Side-chain swaps in a nanobody against a bacterial nucleotidyltransferase domain

The site on this bacterial polymerase beta nucleotidyltransferase domain-containing protein posed a mixed chemical problem. A helix exposed greasy side chains, a neighbouring strand offered backbone groups for hydrogen bonding, and the surrounding loops carried charges of both signs. A binder had to cover the nonpolar surface without stranding polar groups away from water.

The target sequence: MKRFSAEKEKISPEIMEDLEKIKSILCHYGATKIILYGSLVRGDYKADSDIDMCYEGLPDENYFRAMAECIMNTRKRVSILDFESIKGYLKQRISKEGKLLYEHK

The starting nanobody: EVQLVESGGGLVQPGGSLRLSCAASRFTISNSYMYWVRQAPGKGLEWVSEISHDSSTIKYPDSVKGRFTISRDNAKNTLYLQMNSLRPEDTAVYYCAAEDPVLNPDGTYRNFLYRGQGTLVTVSS

Modelled complex:
Amino acid sequence: MKRFSAEKEKISPEIMEDLEKIKSILCHYGATKIILYGSLVRGDYKADSDIDMCYEGLPDENYFRAMAECIMNTRKRVSILDFESIKGYLKQRISKEGKLLYEHK
Amino acid sequence: EVQLVESGGGLVQPGGSLRLSCAASRFTISNSYMYWVRQAPGKGLEWVSEISHDSSTIKYPDSVKGRFTISRDNAKNTLYLQMNSLRPEDTAVYYCAAEDPVLNPDGTYRNFLYRGQGTLVTVSS
Repeated sequence: MKRFSAEKEKISPEIMEDLEKIKSILCHYGATKIILYGSLVRGDYKADSDIDMCYEGLPDENYFRAMAECIMNTRKRVSILDFESIKGYLKQRISKEGKLLYEHK
Repeated sequence: EVQLVESGGGLVQPGGSLRLSCAASRFTISNSYMYWVRQAPGKGLEWVSEISHDSSTIKYPDSVKGRFTISRDNAKNTLYLQMNSLRPEDTAVYYCAAEDPVLNPDGTYRNFLYRGQGTLVTVSS
């Protein structure tokens, strides 16, 4: 899976700020991987587009605190999913088209 | 535009009670996890309560357990927080927040995050 490039995708500073906040929060609470998908990685992003992302490794006991912090610290409309909970063709699309925002190693 | 609008905040003496409401519009809460979070002046965010879509899962941190009660009325599209035995340390801006799981017609699944503008609760003599 390729790494996300804000310069290549011409991402606005506002979206970058939201992405960095979400990354910091999810990592603090134990996420091991964060993947972007949707318009941000397809190249058809618009100013009013949502941020689509998923994560791996977030411990269940931290889930609600992590989500609450993400909700309170972002300005754009964001969708966050557990990648392990994703099924069907969406999981295949993310695996093919997704870009890494974060991977712990 | 999705909106969550909190109301019911105000000034109350220690030991008093308040009931906060969160009215949702252009967003149906019946499938959503709902939250109350608060932020005291100069402090970080604190999760206050959560409730599952059918009210079968309800959780509180120790700081409010036994004093606060979260509830929802899906028919009225409204979330509530009953706050009893209020203390000065409960002073904060209280925010309503939601996760909205949506399956789009194209088969994509999303879990959107929403929040309100907050309502101020001040507990003081």

Every structure and outcome here was computed, and none was measured at the bench. Residues are numbered sequentially along each chain, not by an antibody scheme.

In the starting model, the binder's Y33, Y35 and E50 gathered around target F64, while its L45, Y95, A97 and R115 covered the patch formed by target I71 and M72. CDR3 ran along the target strand, pairing backbones through binder N111 and L113. Each round altered the best design so far, called the parent, and was judged against it.

Round 1, G107A/R110Y, was flagged as sharply down in predicted affinity. Binder R110 had formed salt bridges with target D50 and D52, though it also sat near the like charge of target R77. Binder G107 had made no lasting contact. The variant could not be placed reliably, so the effect of a bulky ring at 110 could not be separated from that of losing a flexible glycine.

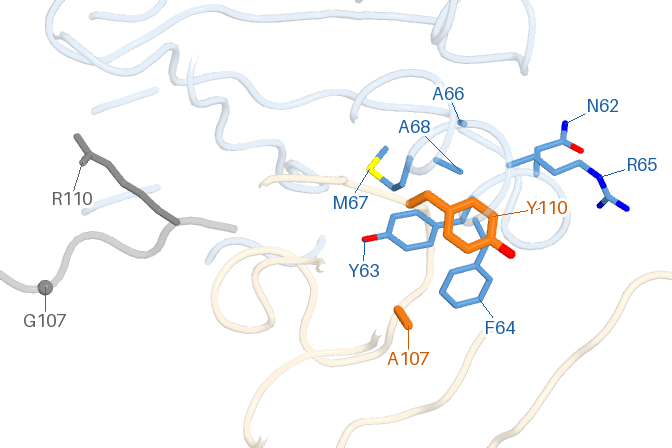
G107A/R110Y laid onto the parent's pose near target Y63, F64 and M67, with old side chains gray, new ones orange and target residues blue. These views use one predicted model apiece and draw its polar contacts as dashes; the text goes by what most predictions agree on, which may be fewer bonds.

With D106E/T108S in round 2, the binder was predicted to hold the target far less tightly. In the parent's CDR3, D106 had grazed target Y89 and T108 had rested on target L90. Both swaps were conservative, yet no dependable pose emerged. Losing threonine's methyl group may have weakened the contact with leucine, although the longer acid could also have been responsible.

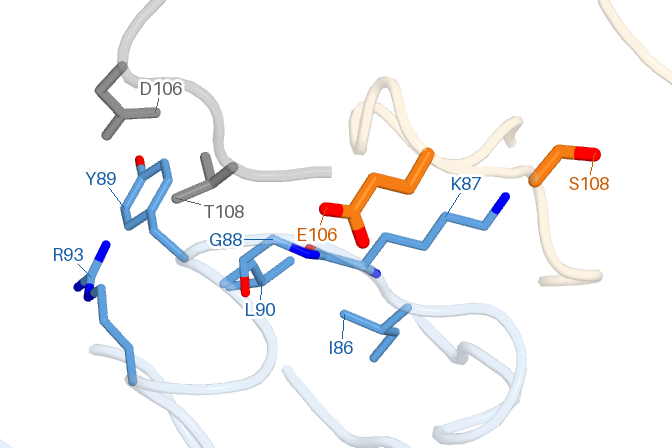
D106E/T108S laid onto the parent's pose beside target Y89, L90 and R93.

Predicted binding after E99I/F112Y, in round 3, deteriorated. Binder E99 had hydrogen-bonded to target Y63, and binder F112 had lain against target D50, R77 and S79. The variant's position was uncertain, but an isoleucine side chain cannot keep that hydrogen bond, whereas tyrosine preserves the ring, which made E99I the likelier cause.

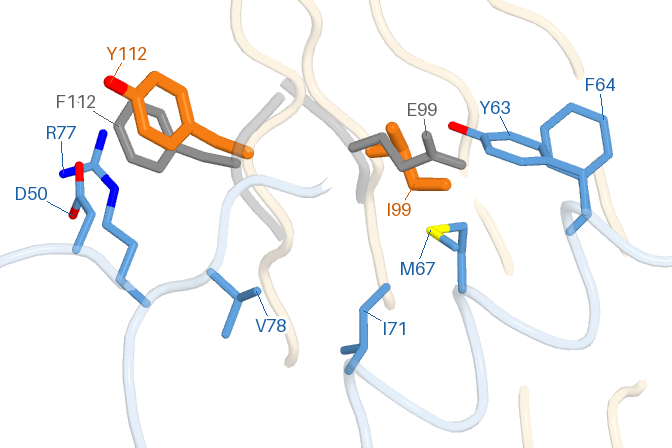
E99I/F112Y with target D50, Y63, M67 and R77.

The short version for round 4, E99A/R110Q, was much worse expected binding. These CDR3 swaps removed both the partner for target Y63 and the charge facing target D50 and D52. With no trustworthy pose to inspect, neither could be blamed alone.

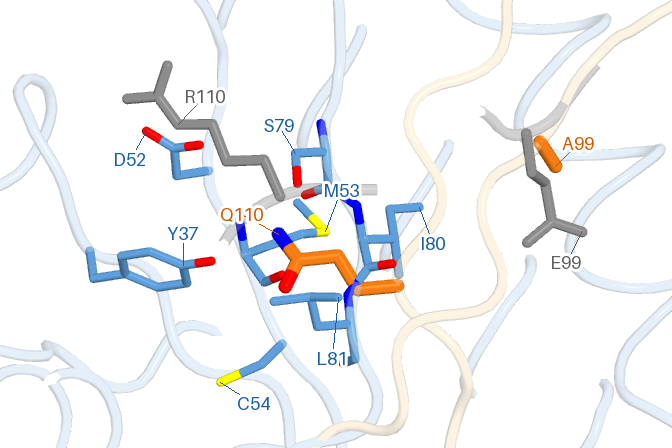
E99A/R110Q laid onto the parent's pose near target D52, S79 and L81.

Round 5, R110S/F112Y, was flagged as up in predicted affinity. Binder S110 gave up the salt bridges and only brushed target S79 and L81, while Y112 kept a ring against target R77 and S79 but no longer met D50. Elsewhere, binder D106 gained a salt bridge to target R93, and T108 reached target Y89. Removing a positive charge beside target R77 may have offset the lost bridges, but the earlier variants at 110 had removed it too, so serine's small size or the accompanying swaps presumably mattered. Both swaps were carried into the new parent.

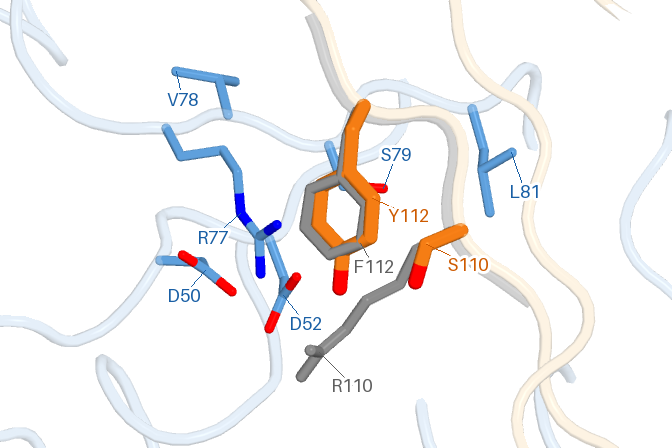
R110S/F112Y with target D50, D52, R77, S79 and L81.

With T108W/Y112E in round 6, the modelled binder appeared to bind far less tightly. Binder T108 had fitted against target Y89 and L90, and Y112 against target R77 and S79. No convincing arrangement replaced this one. Tryptophan may have been too large for its spot, and glutamate, though opposite in charge to arginine, offered no flat face for it.

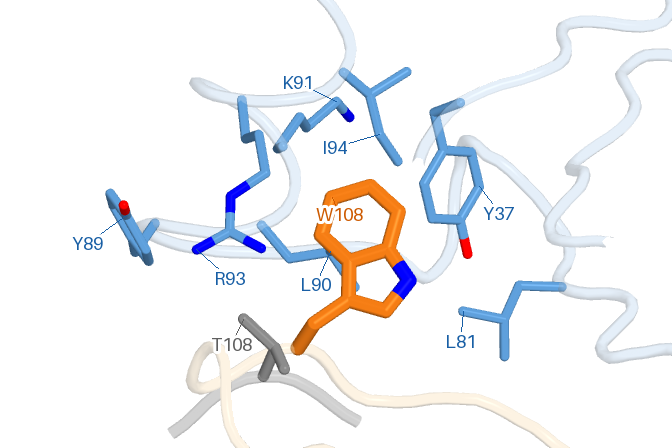
T108W laid onto the parent's pose near target Y89, L90 and R93.

Computed binding after D106I/Y109H, in round 7, deteriorated severely. Isoleucine could not maintain binder D106's salt bridge with target R93. Binder Y109 had leaned on target L81 and hydrogen-bonded to the backbone of target K87, which a shorter histidine might not reach. The variant had no reliable pose to distinguish these possibilities.

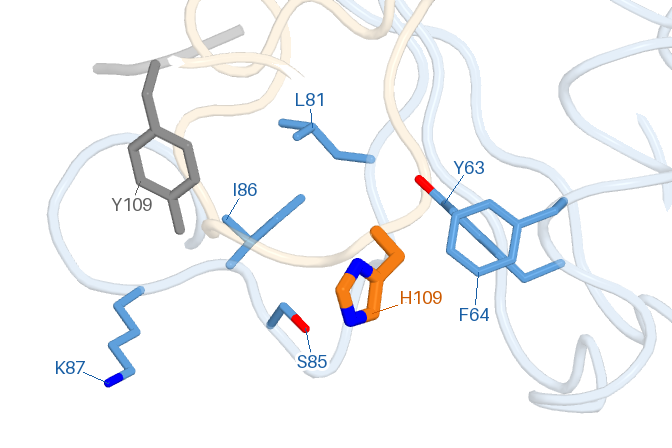
Y109H laid onto the parent's pose near target L81, S85 and K87.

Round 8, T108W/N111L, came down to much worse predicted binding. Binder N111 had made main-chain hydrogen bonds to target S79 and I80, and its side chain had also bonded to the I80 backbone. Leucine has a similar size but lacks that amide, so it may have left the strand edge unsatisfied. The complex was poorly defined, however, and tryptophan beside target Y89 and L90 was again a suspect.

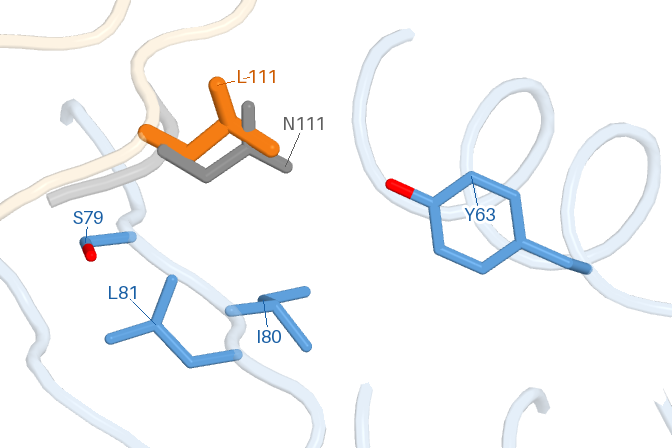
N111L with target Y63, S79, I80 and L81.

For Y112V in round 9, the predicted affinity flag pointed steeply down. The binder's tyrosine had covered target R77 and S79, and with valine the nanobody found no settled position. This lone swap suggested that a short, branched side chain could not stand in for a broad ring beside the arginine.

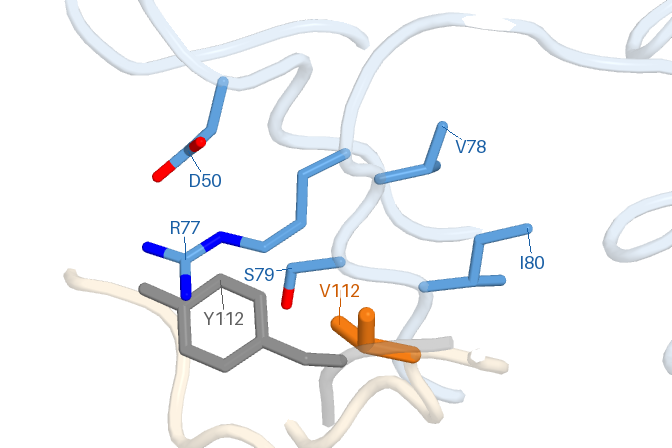
Y112V laid onto the parent's pose near target D50, R77 and S79.

With K59P/Y109Q in round 10, the binder was predicted to grip more tightly. Its Q109 surrendered tyrosine's contact with target L81 but hydrogen-bonded to the backbone of target S85 as well as K87, a task well suited to a flexible amide. Binder E99 gained contact with target M67, while the bridge from D106 to target R93 disappeared, so that bridge seemed dispensable. Position 59 in CDR2 had no steady contact before or after, though proline could have acted indirectly. The pair entered the parent together.

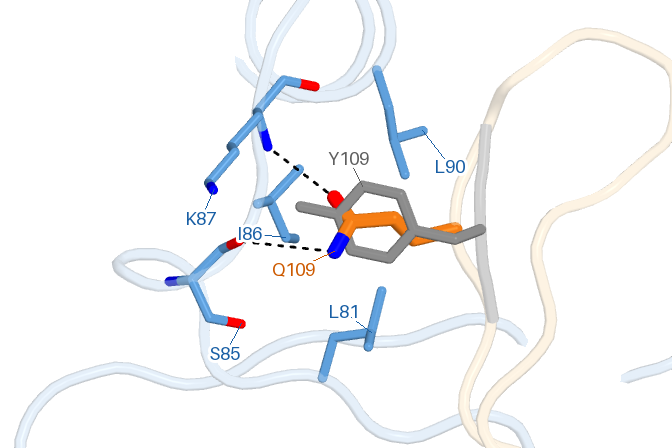
Y109Q with target L81, S85, I86 and K87.

Modelled binding after T108A/L113I, in round 11, fell a long way. Binder L113 had nestled among target I71, V78 and I80 while pairing its backbone with V78, and T108 had touched target L90. The variant could not be positioned with confidence. Branching closer to the backbone may have spoiled the fit at 113, or alanine may have been too small at 108.

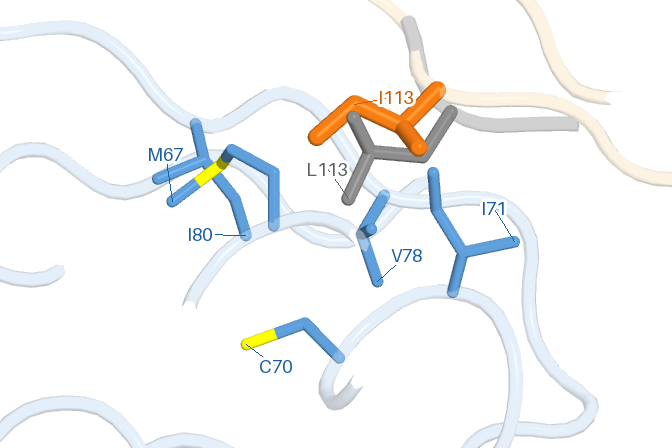
L113I with target M67, I71, V78 and I80.

The short version for Y112W, in round 12, was no real change in expected binding. Binder W112 kept the contacts with target R77 and S79 and spread onto D50 and V78, while binder I58 met target F64. The position appeared to welcome an aromatic ring without rewarding a larger one, and the parent kept tyrosine.

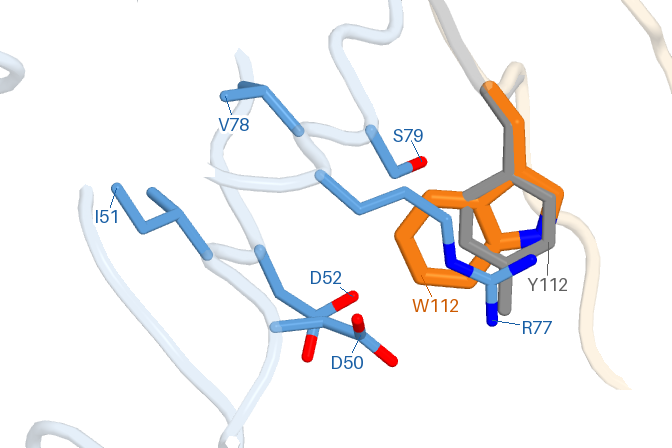
Y112W with target D50, R77, V78 and S79.

Round 13, A98Y/Y112E, was flagged as far lower in predicted affinity. Binder A98 had only skimmed target I71, and a tyrosine there may have crowded the base of CDR3. No credible pose was available to check this, but losing the ring against target R77 and S79 fitted the pattern of rounds 6 and 9.

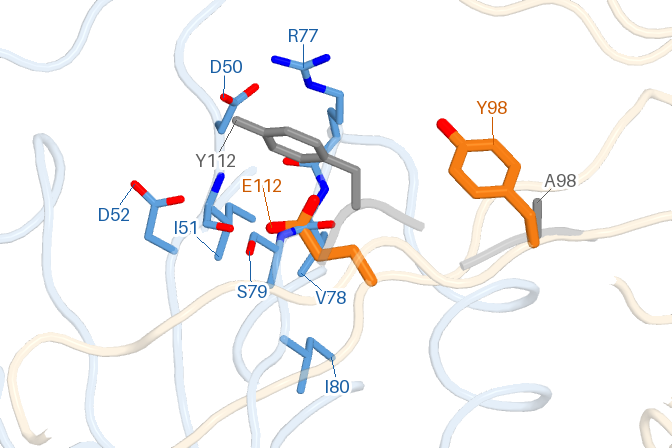
A98Y/Y112E laid onto the parent's pose near target D50, R77 and S79.

With Y33N in round 14, the modelled binder appeared to bind more tightly. Its Y33, in CDR1, had touched target F64 at the start but no longer held any steady contact in the parent. N33 settled against F64, as did binder I58, and binder Y35 gained target A68. The smaller residue plausibly let this face sit closer to the helix. The swap was carried forward.

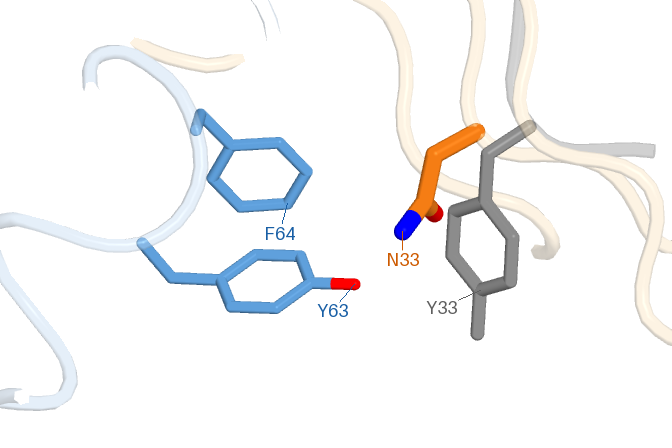
Y33N with target Y63 and F64.

Predicted binding after Y35W/L113W, in round 15, deteriorated greatly. Binder W35 added target M67 to tyrosine's contacts with F64, A68 and I71. Binder W113 kept its backbone pairing and reached target Y63 and M67, but stopped packing against V78. Binder I58 also lost target F64, and E99 lost M67. The larger rings touched more of the helix, but probably displaced their neighbours in doing so.

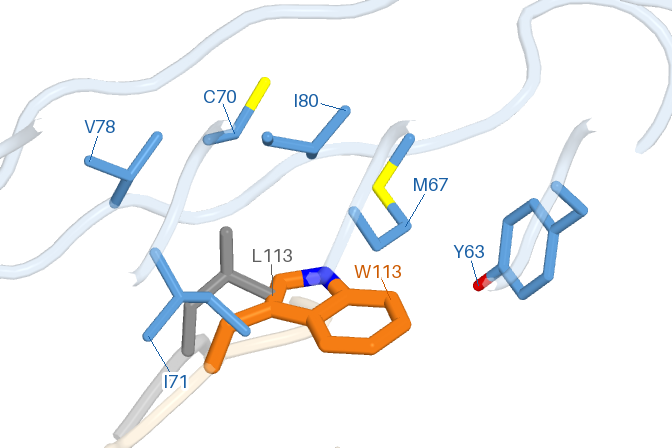
L113W with target Y63, M67, I71, V78 and I80.

In brief, A97M/L113R in round 16 meant much worse expected binding. Where binder A97 had touched only target I71, methionine extended to A68 and M72. Binder R113 hydrogen-bonded to target Y63 and the I80 backbone, but brought a charge among target M67, I71 and V78. Binder L45 gained target A68 and E69, while N33 lost F64 and Y35 lost A68 and I71. Burying a charge, shifting the fit against the helix, or both may have outweighed the new bonds.

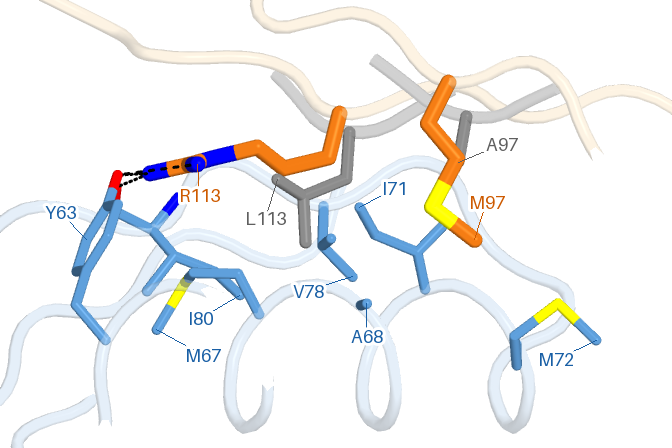
A97M/L113R with target Y63, M67, A68, I71 and M72.

The best design overall came from round 14 and carried Y33N/K59P/Y109Q/R110S/F112Y. It was predicted to bind far better than the starting nanobody, with a confidently modelled interface.

Its sequence: EVQLVESGGGLVQPGGSLRLSCAASRFTISNSNMYWVRQAPGKGLEWVSEISHDSSTIPYPDSVKGRFTISRDNAKNTLYLQMNSLRPEDTAVYYCAAEDPVLNPDGTQSNYLYRGQGTLVTVSS

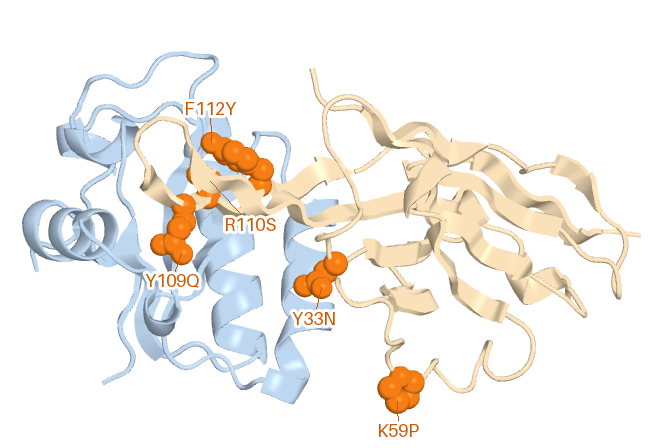
The whole final complex, with the target pale blue, the binder pale orange and side chains that differ from the start as orange spheres.

Along the target strand, the predictions favored a CDR3 that paired backbones through N111 and L113, with an aromatic residue at 112 against target R77 and S79. Leucine at 113 suited the nonpolar patch of target I71, V78 and I80. Nearby, the preferred binder had a small serine at 110, a glutamine at 109 for the backbone of target S85 and K87, and threonine at 108 against target Y89 and L90. On the helix, it used a compact N33 alongside Y35, E50 and I58 around target F64, E99 for target Y63, and a small A97 with framework residues over target I71 and M72.

The clearest thing to avoid was losing the ring at binder position 112. The predictions also disfavored designs with extra bulk at 35, 97 or 98, or with replacements for E99, T108, N111 or L113, although those swaps were only tested in pairs. Overall, they favored close fit and satisfied backbone groups over salt bridges or sheer side-chain size.